# Side-chain chemistry of a minibinder against an ANTAR domain-containing protein

The target was an ANTAR domain-containing protein from Mycobacteriaceae, possibly a single domain of it. Its binding site was mostly helical, with an arginine-rich stretch and a hydrophobic patch bordered by charged residues.

Target sequence: MTTPSRREDPSSRRMIDLATGMLMGLRGCSERDAFDDLVKAVHETGIGPAALATALVHLVGGERDGVPHQTEAALVWGHLLPARVASAAVAE

Starting minibinder, 89 residues: MLTNKEIVSRLLLSLLKEINRLDDMAKIAKKLGDEKKTKKTEKVYKEADDFFEKIMDGKIKGKEFTDKEVEEMLKIRENKFAKWIRKNQ

In silico complex, binder last:
Amino acid sequence: MTTPSRREDPSSRRMIDLATGMLMGLRGCSERDAFDDLVKAVHETGIGPAALATALVHLVGGERDGVPHQTEAALVWGHLLPARVASAAVAE
Amino acid sequence: MLTNKEIVSRLLLSLLKEINRLDDMAKIAKKLGDEKKTKKTEKVYKEADDFFEKIMDGKIKGKEFTDKEVEEMLKIRENKFAKWIRKNQ
């Protein structure tokens, strides 16, 4: 079994950029501070930055089942997320 | 007073912006039908992307970057990516 190309897709880096922007809004901080927050989360979880960023972007923008690491992203940033996304998606 | 951890985070943010700019430059060259510039720009993009991944992988694994490693990484970013973009954008 060979390892396919690592996250060289341009969308991977754009997801990191998007996640940084979302964290700027969620935390009311500078771009640098938001990126540092993302890097700290990567360090703490051990999850790659593109994967973790993608999970956050999808979690904030709308619920999507099957997105890798969504649970971990929710553990890190779930307390910052607006409840409207959860209530809109949940039929509990 | 910036730690090496903070300097590496700033470096990664700078690289991220440069990688996104390189992607845009490649798309523009492709739209204009300039195959040689497209290929050259995509190569620089892949080099920058690989550099980003190596540094980030080290941080994920808890690597402590030495002063010498940080200085070398900053030189690579400046000489191979920032300078190239400035000249070709």

All structures and binding effects described here were computed, and none was measured.

The binder's helix 1 lay against target P10, R13, R14, I16, D17, E31, R32 and F35. Helix 2 also met target R13 and continued toward target V39, V42, H43 and P49. Each step mutated the best design so far, called the reference, and was compared with it. Residues belong to the binder unless marked as the target's.

## The contact faces of both helices

Step 1 paired L13E in helix 1 with E53D in helix 2, and the variant was predicted to bind worse. L13 had packed against target E31, R32 and F35, while E53 had formed a salt bridge with target R13. The variant could not be placed reliably on the target. Either a new charge beside target E31 and F35 or a shorter reach to the arginine could have been responsible.

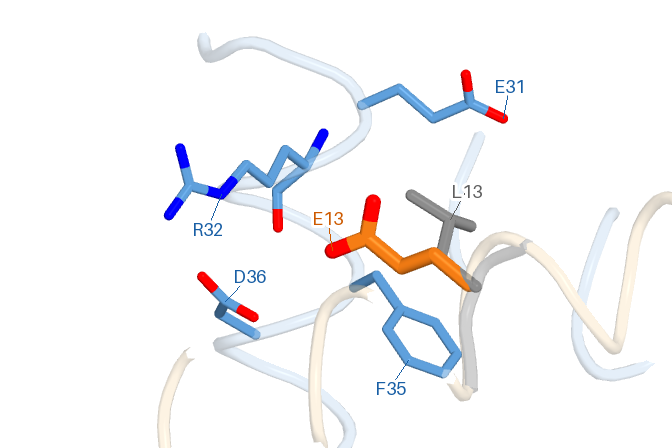
L13E near target E31, R32, F35 and D36, overlaid on the reference pose, with the old side chain gray, the new one orange and target residues blue. Only one of the repeated predictions is pictured each time, with dashes for its possible hydrogen bonds; the text follows the consensus of the predictions, so the two can differ.

In step 2, D49E in helix 2 disfavored binding in the model. D49 had also paired with target R13, and no dependable pose emerged after the mutation. Glutamate keeps the charge and adds one methylene group, so side-chain length probably mattered here.

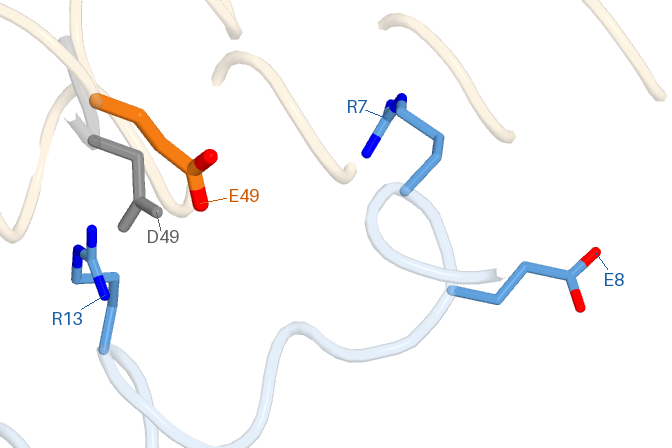
D49E with target R7, E8 and R13.

For M56Y in step 3, binding was expected to fall. M56, in helix 2, had rested on target P49, whereas the variant's placement was uncertain. A rigid aromatic ring may have fitted poorly where flexible methionine could adapt.

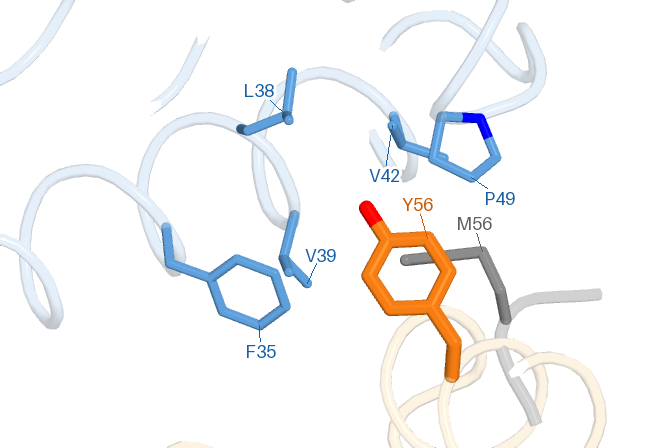
M56Y among target F35, L38, V39, V42 and P49.

Step 4, L12V in helix 1, was computed to be roughly affinity-neutral. Valine packed on target F35 as leucine had, suggesting that a smaller hydrophobic side chain sufficed. The starting design remained the reference.

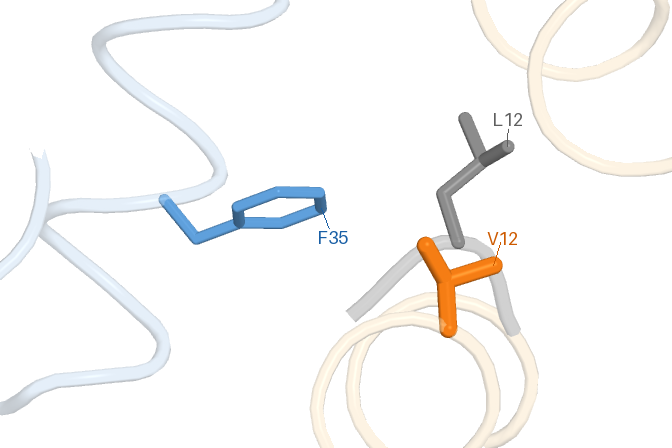
L12V beside target F35.

## Helix 2 at the hydrophobic patch

The K59M variant of step 5 was predicted to bind far worse. K59 had leaned on target V39 and made a backbone hydrogen bond with target H43. Methionine could in principle preserve both, so these contacts did not explain why the variant lacked a reliable pose. The missing positive charge was one possible cause.

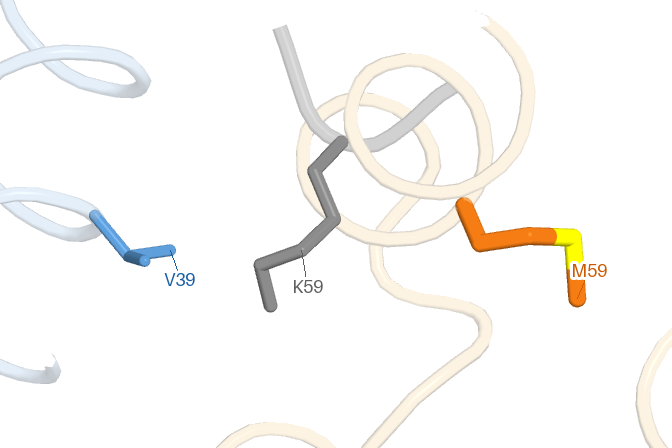
K59M near target V39, overlaid on the reference pose.

In step 6, M56W disfavored predicted binding. The packing on target P49 gave way to an uncertain arrangement, as it had with tyrosine. Both results suggested that this position accommodated aromatic bulk poorly.

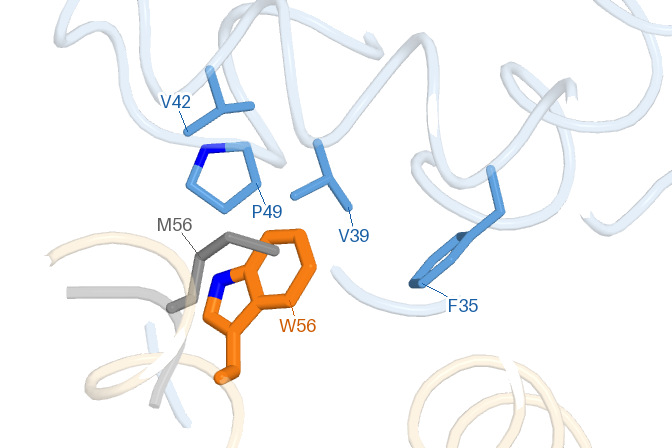
M56W with target F35, V39, V42 and P49.

## Salt bridges and the leucines of helix 1

For step 7, D23Y with D49T, the model expected binding to drop. D23, in helix 1, had touched target P10 and paired with target R14, while D49 had paired with target R13. No trustworthy complex resulted. Each mutation took an acid away from an arginine, a plausible cost that could not be divided between them.

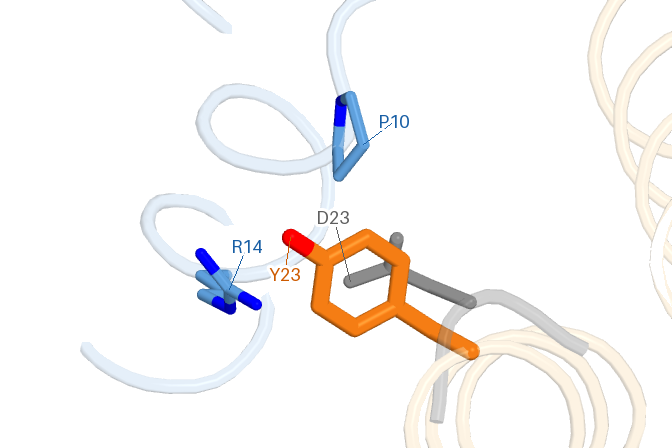
D23Y beside target P10 and R14.

Step 8 combined L13H with D49Y, a change computed to reduce affinity. Histidine put a polar ring where leucine had packed on target E31, R32 and F35, and tyrosine removed a charge facing target R13. Either could have accounted for the variant's unresolved pose.

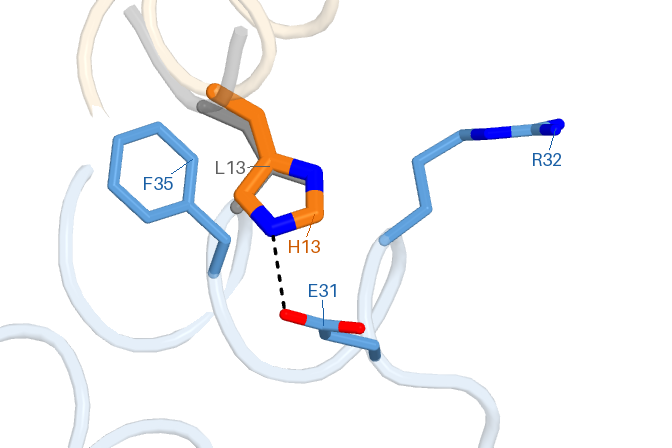
L13H with target E31, R32 and F35.

The step 9 variant, L2A with L12K, bound worse in the model and had no well-defined placement. L2, in a loop, had only grazed target R32, whereas L12 had sat against target F35. Since valine had been tolerated at position 12, a charge against that ring seemed the likelier problem, though neither mutation was tested alone.

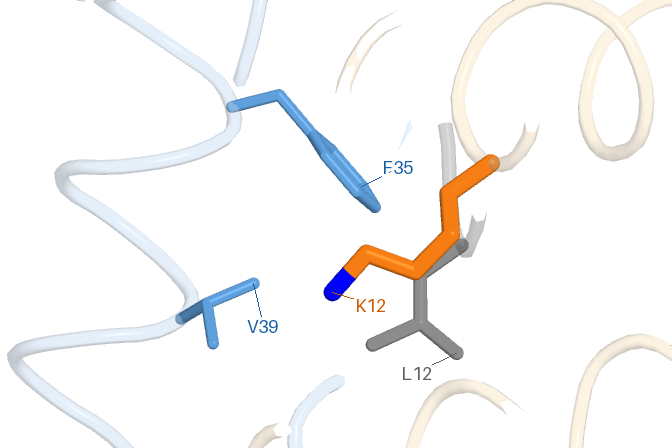
L12K near target F35 and V39.

In step 10, L16S was predicted to weaken binding. L16 had nestled against target R13, I16 and D17, and the serine variant could not be positioned with confidence. A small polar side chain presumably left target I16 and the neighboring carbon chains poorly covered.

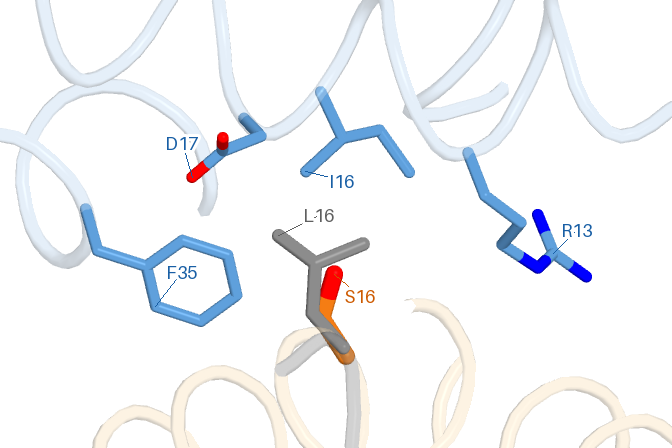
L16S among target R13, I16, D17 and F35.

## Helix 2 near the target's N-terminus

For Y45H with D49T in step 11, binding was expected to decline. Y45 had only brushed target E8, P10 and R13, and the variant's contacts were uncertain. Losing the salt bridge from D49 to target R13 was a reasonable explanation, since every variant that replaced D49 fared worse, but Y45H may have contributed.

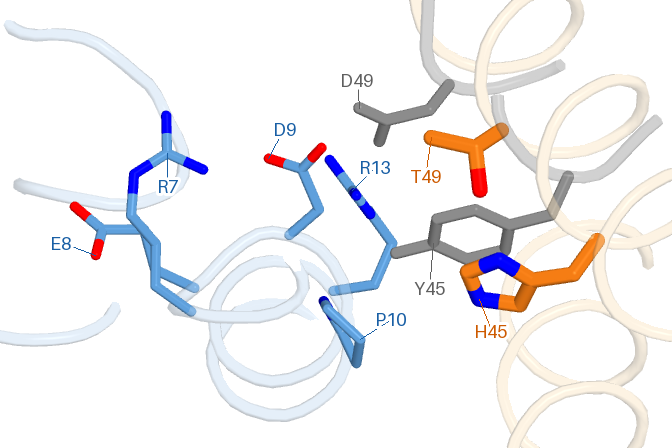
Y45H and D49T with target R7, E8, D9, P10 and R13.

Step 12, K46E, was modelled as an affinity-enhancing change. K46 had made no lasting contact, whereas E46 packed on target R7 and formed a salt bridge with it. Elsewhere, E6 gained packing on target R32. Reversing the charge probably suited the target's arginine-rich N-terminal stretch, and K46E was carried forward in the new reference.

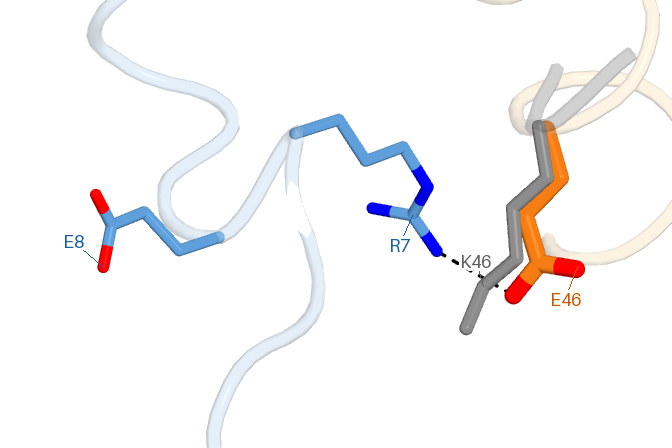
K46E beside target R7 and E8.

## The central packing residues

The M56G variant of step 13 was predicted to bind far worse. In the current reference, M56 had packed on target F35, V39 and P49, but with glycine no convincing pose remained. Glycine removes the side chain and tends to loosen helices. Taken with the aromatic variants, this suggested a space that needed filling with the proper shape.

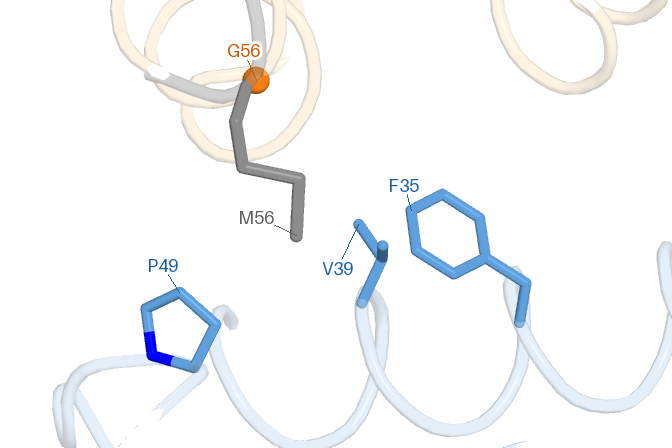
M56G with target F35, V39 and P49.

In step 14, L16I favored binding in the model. Isoleucine met target R13, I16 and D17 just as leucine had, and D23 lost its packing on target P10, so the contacts did not explain the gain. Unlike serine, isoleucine kept the hydrophobic bulk, and its branching may have fitted better. The reference now carried K46E and L16I.

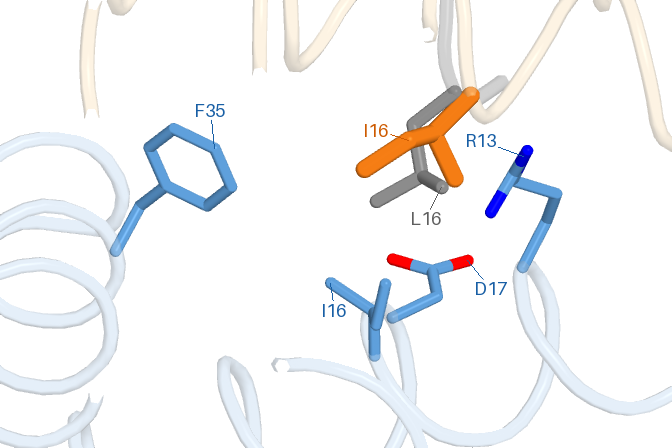
L16I among target R13, I16, D17 and F35.

For L13Q with N20D in step 15, binding was expected to fall sharply. L13 had lain against target E31, R32 and F35, and N20, also in helix 1, against target R14. Although an acid near an arginine might look attractive, the variant found no reliable placement. All three polar replacements of L13 accompanied losses, hinting at a need for hydrophobic packing, but each came with a second mutation.

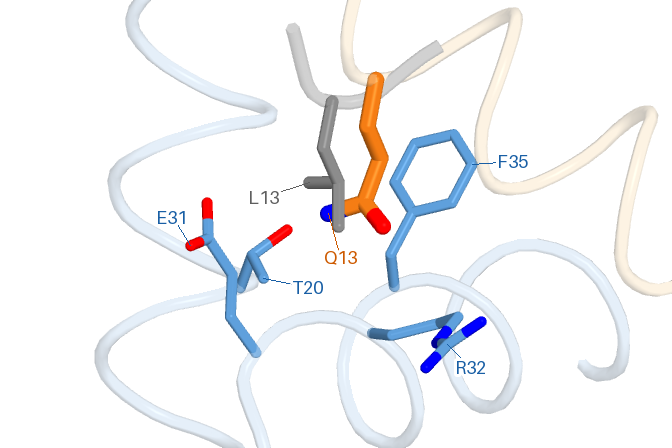
L13Q near target T20, E31, R32 and F35.

## The charged edges of the interface

Step 16, E6K in helix 1, was computed to reduce affinity. Both side chains packed on target R32, so the contact survived while its charge reversed. Repulsion between lysine and arginine was the likely cost.

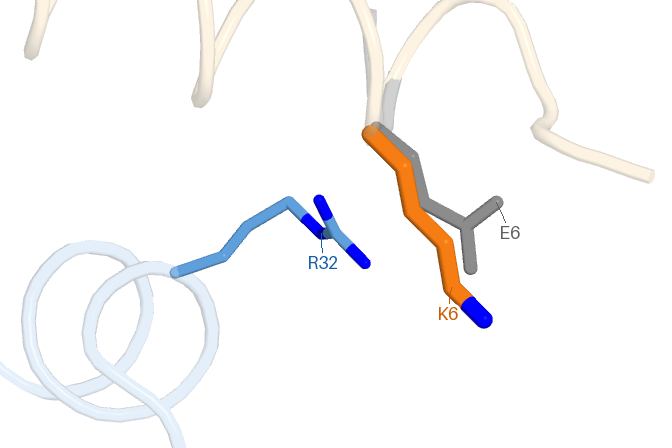
E6K beside target R32.

The E46W variant of step 17 bound worse in the prediction. In this reference, E46 only skimmed target S5 and R6. Tryptophan packed on target R7, and I19 gained contact with target R13, so the added packing did not account for the result. Glutamate had now outranked both lysine and tryptophan, suggesting that negative charge helped here even without a persistent salt bridge.

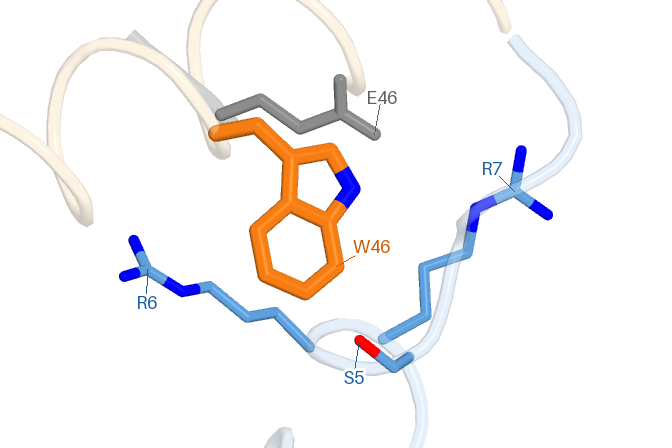
E46W with target S5, R6 and R7.

In step 18, R10D with A26N, both in helix 1, strongly favored predicted binding. R10 had held a positive charge close to target R32, and D10 replaced that pairing with a salt bridge. Position 26 made no steady contact before or after. Turning repulsion into attraction was the more plausible cause, although the mutations were never separated. Both were carried forward.

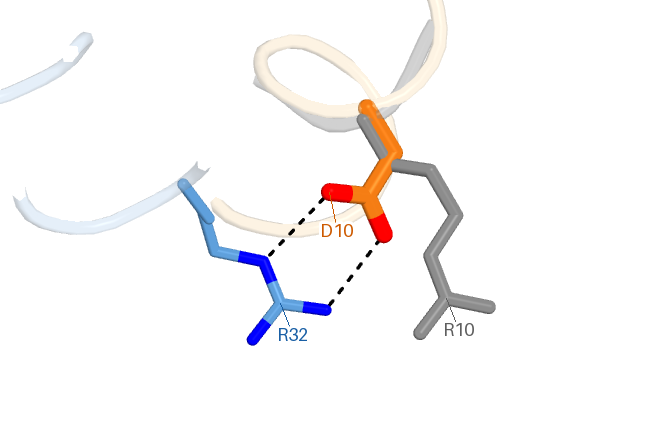
R10D beside target R32.

## The interface as a whole

The best design overall carried R10D, L16I, A26N and K46E. It was predicted to bind far better than the start, with a confidently modelled interface.

Final sequence: MLTNKEIVSDLLLSLIKEINRLDDMNKIAKKLGDEKKTKKTEKVYEEADDFFEKIMDGKIKGKEFTDKEVEEMLKIRENKFAKWIRKNQ

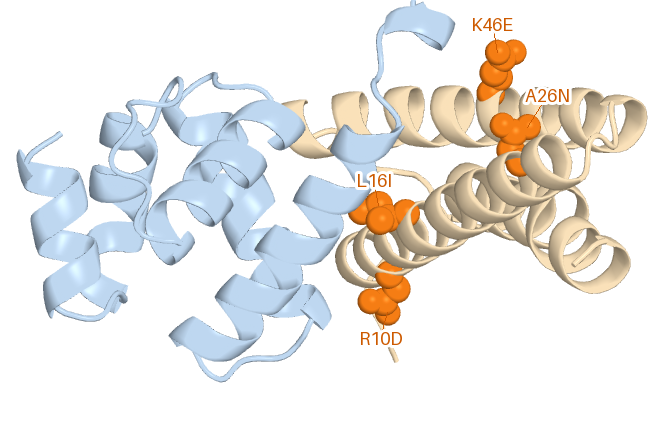
The final complex, with the target pale blue, the binder pale orange and the side chains that differ from the start as orange spheres.

The predictions favored acidic side chains facing the target's arginines. In the final design, D10 paired with target R32 while E6 packed on it, and E46 lay against target R6. D23 and D24 paired with target R14, and D49 and E53 with target R13. At position 49, aspartate was preferred even over glutamate.

They also favored nonaromatic hydrophobic residues at the central positions tested: leucine or valine at 12 and probably leucine at 13 against target F35, isoleucine at 16 against target I16, and methionine at 56 against target F35, V39 and P49. Lysine was preferred at 59, where it ended up packing on target F35 and V39 and forming a salt bridge with target D36.

The choices to avoid, according to the predictions, were positive charges at 6, 46 and probably 10, serine at 16, aromatic rings or glycine at 56, and methionine at 59. Paired mutations also argued, less firmly, against polar residues at 12 and 13 and against removing the acids that faced target R13 and R14.